# Designing a minibinder for an Azospirillum HEPN domain protein

How can a small helical protein cover a surface that is partly oily and partly charged? This site on a HEPN domain-containing protein from Azospirillum mixes nonpolar helical faces with arginines and aspartates. A binder must bury the nonpolar parts without leaving charges cut off from both water and a partner.

Target sequence: MKGCGSMGLRVGPEAWLATASVDLRAGRACLSVPDPIVTAATYHCQQAAEKLVKAALVWLEIDVPRSHDIDSLVMRIPRDLPIRERLSPLGRFTAFATLYRYPGEAGDVSDEPTMEEVLGWLDEIETTLHSVSLIISAGTGPQS

Starting binder, 75 residues: SEEARREIERMIARLRRMIDEGADDDAIERLAIKIVLKLYEDLGIKFDDLHEVLQLAKNGRFEEAYEELKELAAQ

Computed backbone of the complex, before any changes:
């Protein structure tokens, strides 16, 4: 990316990582208030996870579809790349969205995540962000 | 664990019944997705091996999802 790619070009992988980091901070803020907003924090987990996968797709020079389905986004990454195995578990965050789409429909409030679960997800996604950042900065995939 | 596997097998049997009885598609989809998540969390199946069955469930291909879930649970 030396100097020639900065003018008038599309968002790079670093910009996706930066916005994912903002979502992680927003998610933690949602949990730090006196009456924690677990559903908002869960939404930020999903947003951060999606952006991590999109950062990887951009870095690999794979077209980024308009999809919000994290699972299908991960499937676009070649199966043999280490970054895919790192990102693969994030696909479940779209599955969580499906499970919570109809609150109360199953009549079981236990389908909502606990604060402790969402904190764990934020930690997992943050760890993944750091791993992806290291991979991208080391140039272990297609070099740009 | 053996207890987790038996629970997953019970959920798969329930999925079969819901499909046979023509239960609501959203309910079938949610149960199939719950089974996928338990395969990952409780049996340690790599999520990389779960992407296909998750997509089958999300796209309403419930017979195919059921058969794949049975195979995965038997591993």
């Amino acid at each position: 990316m030396k100097g020639c790619g900065s003018m008038g070009l599309r968002v790079g992988p670093e910009a996706w990582l930066a916005t994912a980091s903002v979502d992680l901070r927003a998610g933690r803020a949602c949990l730090s208030v006196p009456d924690p907003i677990v559903t908002a924090a869960t939404y930020h987990c999903q947003q951060a996870a999606e952006k991590l996968v999109k950062a990887a797709l951009v870095w690999l020079e794979i077209d980024v579809p308009r999809s919000h389905d994290i699972d299908s986004l991960v499937m676009r990454i070649p199966r043999d790349l280490p970054i895919r195995e790192r990102l693969s578990p994030l696909g479940r965050f779209t599955a969580f969205a499906t499970l919570y789409r109809y609150p109360g429909e199953a009549g079981d409030v236990s389908d909502e995540p606990t604060m402790e679960e969402v904190l764990g997800w934020l930690d997992e996604i943050e760890t993944t962000l750091h791993s992806v950042s290291l991979i991208i900065s080391a140039g272990t995939g297609p070099q740009s | 664990s053996e207890e987790a596997r038996r629970e997953i097998e019970r959920m798969i049997a329930r999925l079969r019944r819901m499909i046979d009885e023509g239960a609501d598609d959203d309910a079938i989809e949610r149960l199939a997705i719950k089974i996928v998540l338990k395969l990952y969390e409780d049996l340690g199946i790599k999520f990389d091996d779960l992407h296909e069955v998750l997509q089958l469930a999300k796209n309403g291909r419930f017979e195919e999802a059921y058969e794949e879930l049975k195979e995965l649970a038997a591993q």

All structures and binding effects here come from computer modelling, with nothing measured. Each round makes one mutation in the baseline, the best binder so far.

## 1. What does R30M do on the binder's second helix?

R30M is predicted to impair binding greatly. R30 lies against the target's L99 and forms a salt bridge with its E105. Neutral methionine cannot pair with E105 and only grazes L99, while the binder's K34 loses its bridge to the target's D111. Positive charge probably matters at this acidic edge.

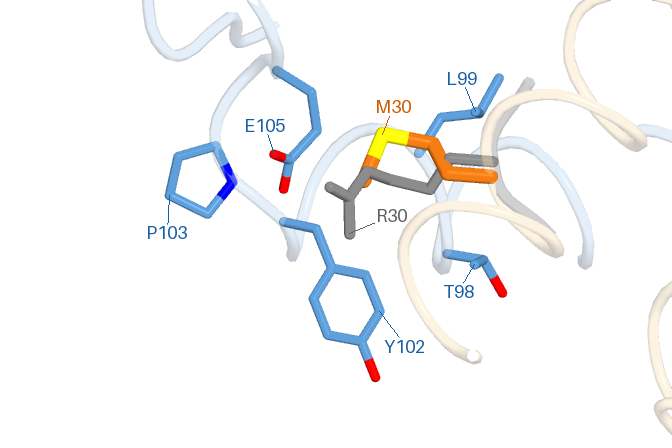
R30M near the target's L99, Y102 and E105, with the old side chain gray, the new one orange and target residues blue. Only one of the repeated predictions is pictured each time, with dashes for its possible hydrogen bonds; the text follows the consensus of the predictions, so the two can differ.

## 2. How does L54I fare on the third helix?

The modelled interface improves, and L54I joins the baseline. Leucine touches the target's D71 and A95, whereas isoleucine, which branches closer to the backbone, keeps only D71. The binder's Q55 also loses a hydrogen bond to D71, so the contacts do not explain the gain.

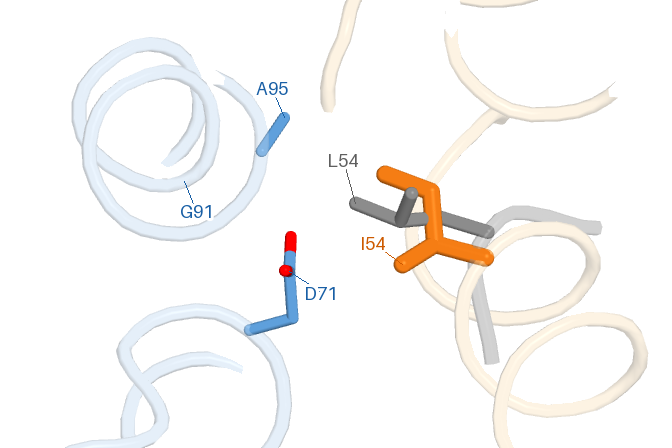
L54I beside the target's D71, G91 and A95.

## 3. What happens with K34R?

K34R comes out far behind in the prediction. In this baseline, lysine rests on the target's L99. Arginine keeps the charge but trades that contact for a salt bridge with D111, and the binder's L37 loses touch with the target's F96. The ion pair apparently cannot replace the nonpolar packing.

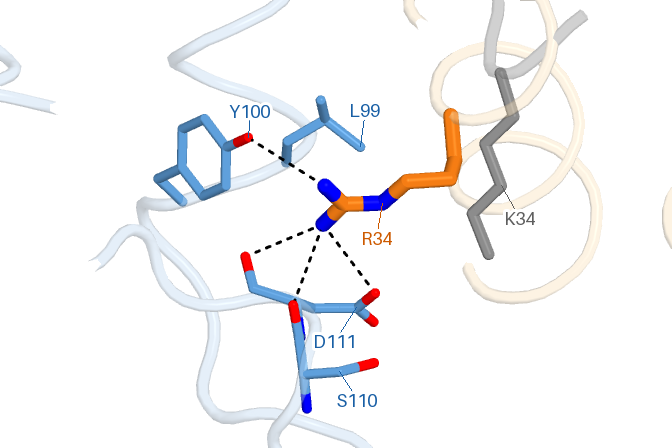
K34R with the target's L99, Y100 and D111.

## 4. What follows from F47W on the third helix?

The F47W variant is expected to be a weaker binder. F47 sits against the target's S88, P89, G91 and R92. Tryptophan keeps all four and adds a hydrogen bond to D71, but the binder's D49 loses its salt bridge to the target's R79. The larger ring may disturb its neighbours.

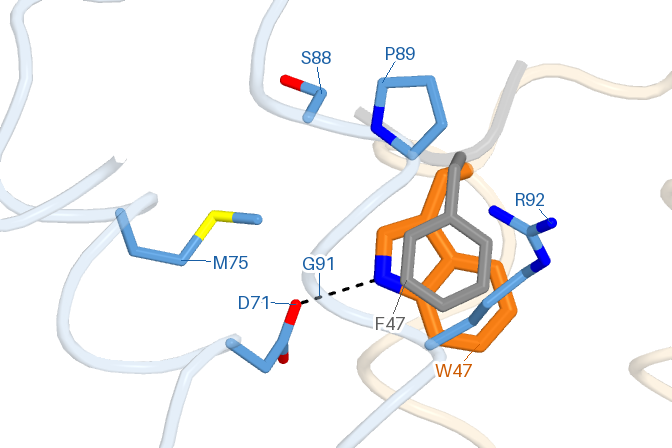
F47W among the target's D71, S88, P89, G91 and R92.

## 5. And F47Y?

F47Y scores below the baseline. Tyrosine retains phenylalanine's contacts, reaches the target's M75, and hydrogen-bonds to D71 and the G91 backbone. Yet the D49 bridge is again lost, and the binder's H51 leaves the target's V74. Burying a polar group here may cost more than its hydrogen bonds repay.

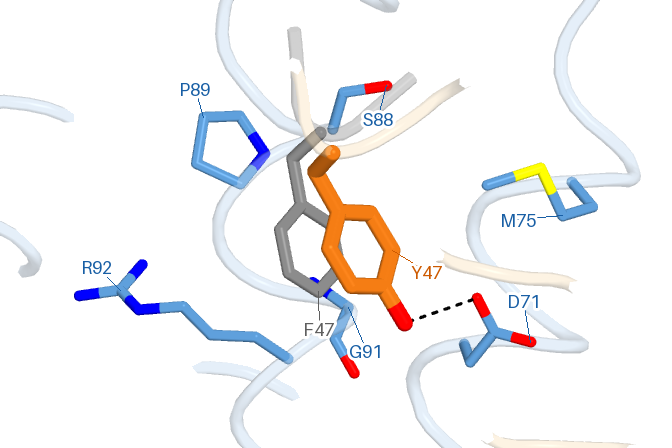
F47Y among the target's D71, M75, S88 and G91.

## 6. What is the effect of K34G?

The modelled interface deteriorates sharply, and the binder can no longer be placed reliably. Glycine removes the side chain that covers the target's L99. It also tends to destabilize helices, so both effects could contribute.

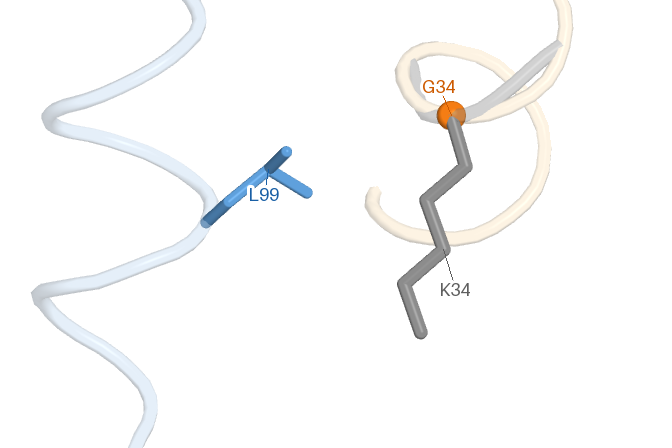
K34G and the target's L99, with the variant overlaid on the baseline pose.

## 7. How does the binder respond to F47S?

F47S is expected to be a much weaker binder, with an uncertain position on the target. Small, polar serine presumably cannot fill the space that the ring occupies against the target's S88, P89, G91 and R92.

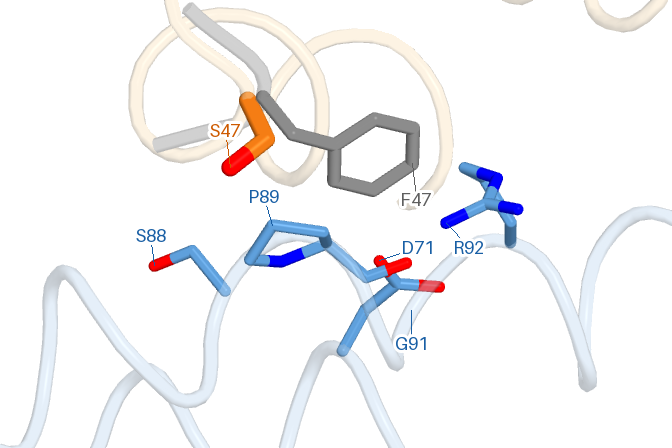
F47S overlaid on the baseline pose, near the target's S88, P89, G91 and R92.

## 8. What does L50F do on the third helix?

L50F comes out far ahead in the prediction and is carried forward with L54I. Leucine makes no consistent contact, but phenylalanine reaches the target's G91 and R92. Glycine has no side chain, which plausibly lets a flat ring settle close to the helix.

The binder's F47 gives up P89 and R92. Farther away, its D26 and E29 gain salt bridges to the target's R101, and R30 hydrogen-bonds to the L99 backbone. The benefit may therefore be spread across the interface.

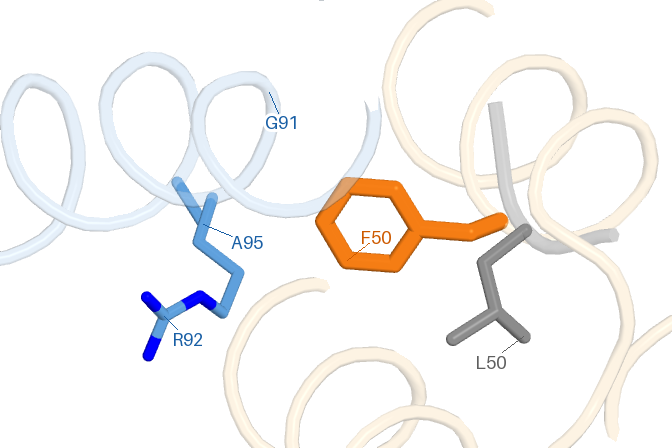
L50F next to the target's G91, R92 and A95.

## 9. Where does H51Q leave the third helix?

H51Q is predicted to impair binding. Histidine hydrogen-bonds to the target's D71 and also touches S72 and M75. Glutamine preserves the bond and the M75 contact but misses S72, and the binder's E29 loses T98 and R101. The ring's shape seems to add something beyond the hydrogen bond.

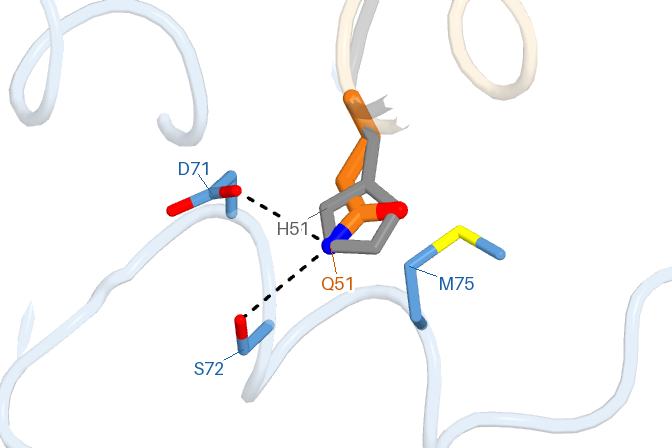
H51Q facing the target's D71, S72 and M75.

## 10. What comes of E41W on the second helix?

E41W scores far below the baseline. Glutamate both touches the target's R92 and pairs with its charge. Tryptophan keeps only the touch, and the bridge from the binder's D26 to R101 also disappears. R92 likely needs an acidic partner here.

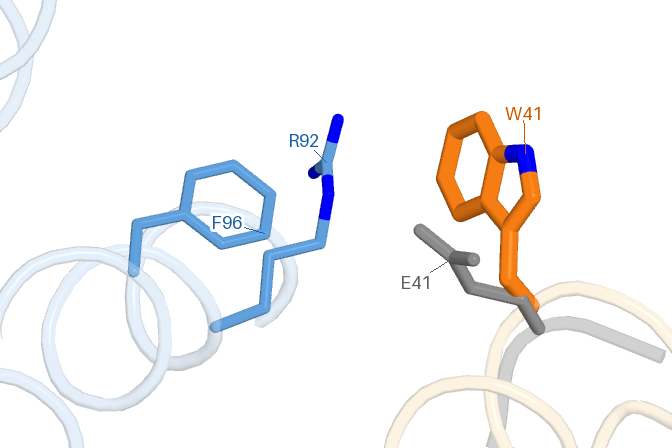
E41W beside the target's R92 and F96.

## 11. How does L37R fare on the same helix?

With L37R, the modelled interface deteriorates badly. Leucine nestles among the target's R92, A95 and F96. Arginine gains a hydrogen bond to Y100 but loses A95, and both bridges to R101 break. A positive charge probably sits poorly in a largely nonpolar patch beside another arginine.

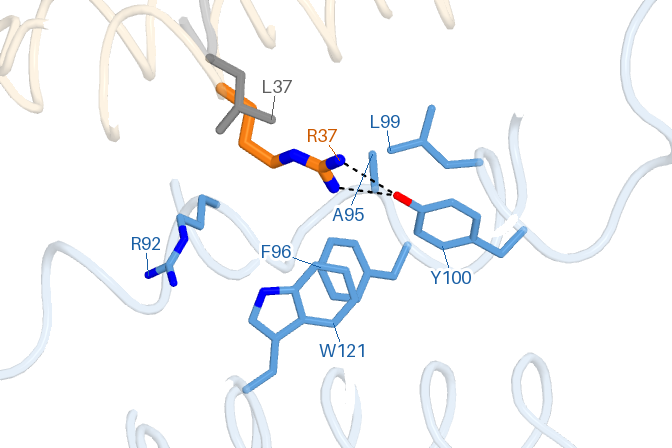
L37R among the target's R92, A95, F96 and Y100.

## 12. What changes with D48P?

D48P comes out behind in the prediction. Early in the binder's third helix, aspartate contacts the target's M75 and forms salt bridges with R79 and R84. Proline merely brushes M75 and has no charge to offer either arginine, which likely accounts for the decline.

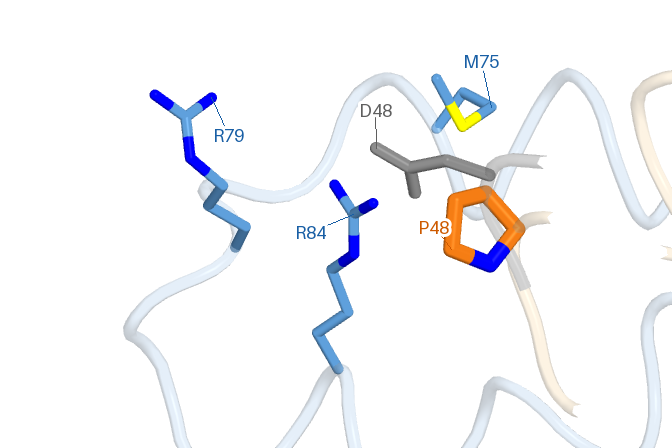
D48P near the target's M75, R79 and R84.

## 13. What about F47K?

F47K is predicted to impair binding severely, and no dependable arrangement emerges. In the current baseline, F47 lies among the target's D71, V74, M75, S88 and G91. A flexible, charged lysine is probably a poor substitute for a nonpolar ring there, even with D71 nearby.

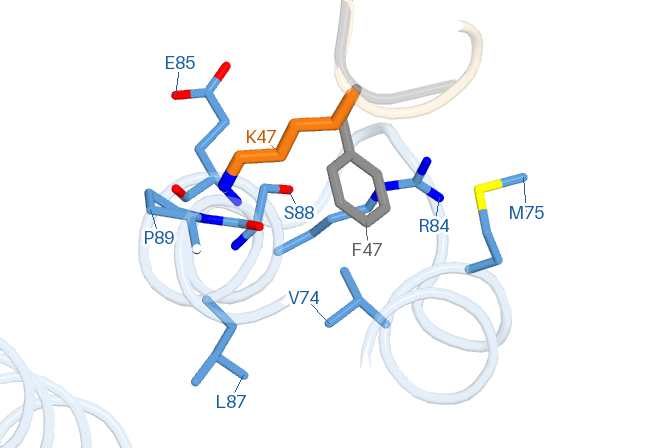
F47K overlaid on the baseline pose, near the target's V74, M75, R84 and S88.

## 14. What does D26E do early in the second helix?

D26E scores about level with the baseline and is not kept. Either acid forms a salt bridge with the target's R101, although the binder's E29 loses its own bridge in the variant. Position 26 appears to tolerate the extra length.

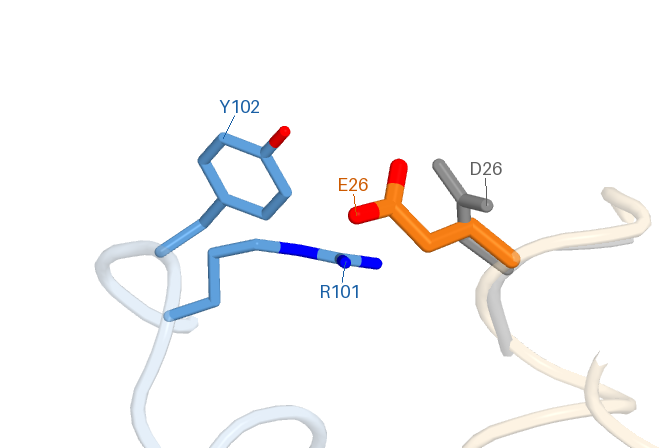
D26E with the target's R101 and Y102.

## 15. What happens with K34S?

The K34S variant is expected to be a far weaker binder, and its placement is doubtful. Lysine now both covers the target's L99 and pairs with D111. Serine, short and neutral, seems unable to do either job.

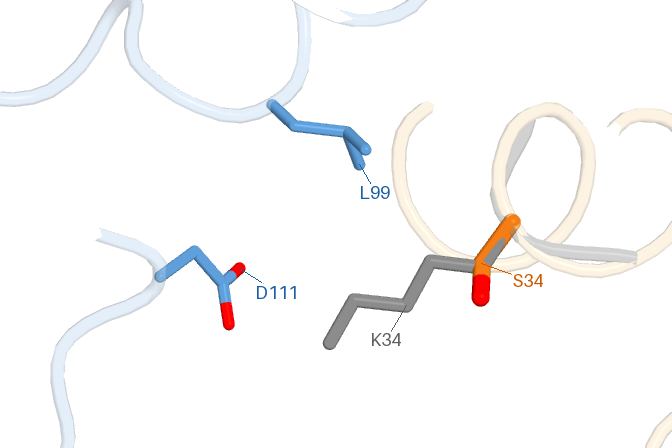
K34S overlaid on the baseline pose, with the target's L99 and D111.

## 16. How does E29W play out on the second helix?

E29W falls far behind in the prediction. Glutamate touches the target's T98 and pairs with R101, while tryptophan keeps only T98. The binder shifts on the target, and D26 loses R101 too. Lost charge and added bulk may both be responsible.

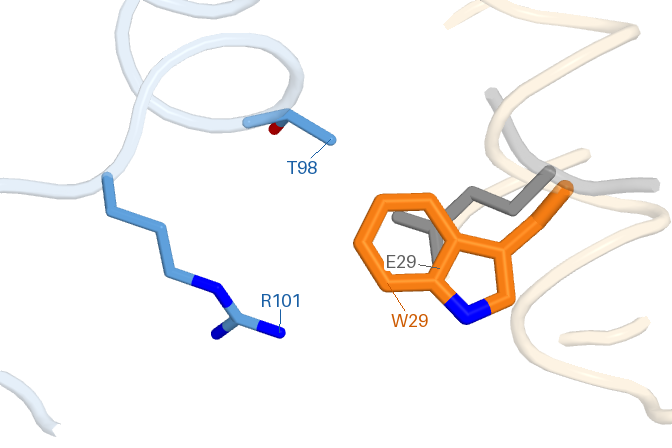
E29W beside the target's T98 and R101.

## 17. What is the result of K34F?

K34F scores far below the baseline, with no trustworthy model of the complex. Phenylalanine could in principle cover the target's L99, but it cannot pair with D111 as lysine does. Taken with arginine, glycine and serine, this suggests that lysine's slender chain and charged tip work together.

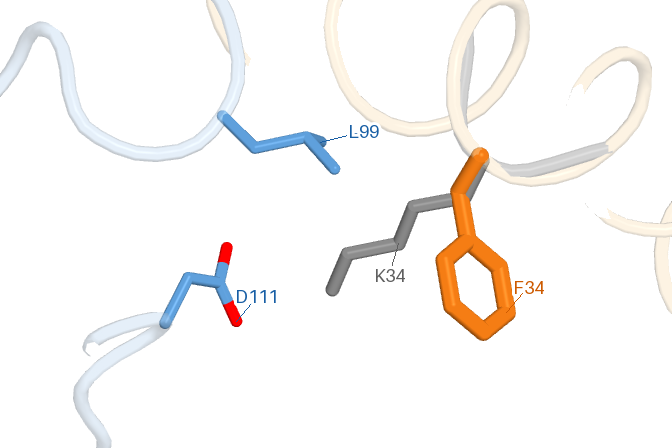
K34F overlaid on the baseline pose, with the target's L99 and D111.

## Which design comes out best?

The binder carrying L54I+L50F scores far above the start, and its interface is predicted with confidence.

Final sequence: SEEARREIERMIARLRRMIDEGADDDAIERLAIKIVLKLYEDLGIKFDDFHEVIQLAKNGRFEEAYEELKELAAQ

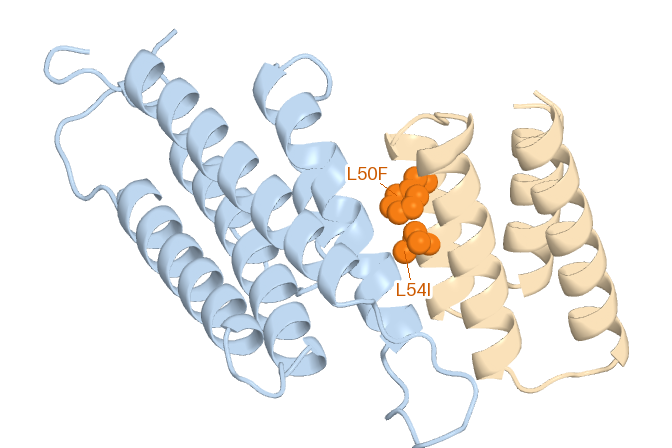
The final complex, with the target pale blue, the binder pale orange and the side chains changed by L54I+L50F as orange spheres.

## What does this target want from a binder?

The predictions favor a nonpolar centre. Phenylalanine at binder position 47 lies against the target's V74, M75 and S88, and another at 50 covers G91 and R92. The binder's L37 meets A95 and F96, and I54 ends up against T94 and A95. Beside them, histidine is preferred to glutamine at 51, facing the target's D71.

Around that centre, the predictions favor matched charges. Acids at binder positions 26 and 29 face the target's R101, E41 faces R92, and D48 faces R79 and R84. Arginine is preferred to methionine at 30, and lysine to every alternative tried at 34, both near the target's L99.

They disfavor replacing these charges with neutral side chains, putting arginine at 37, or making position 47 smaller, larger or more polar. An added hydrogen bond or salt bridge does not by itself improve the modelled interface, so the surrounding contacts need checking too.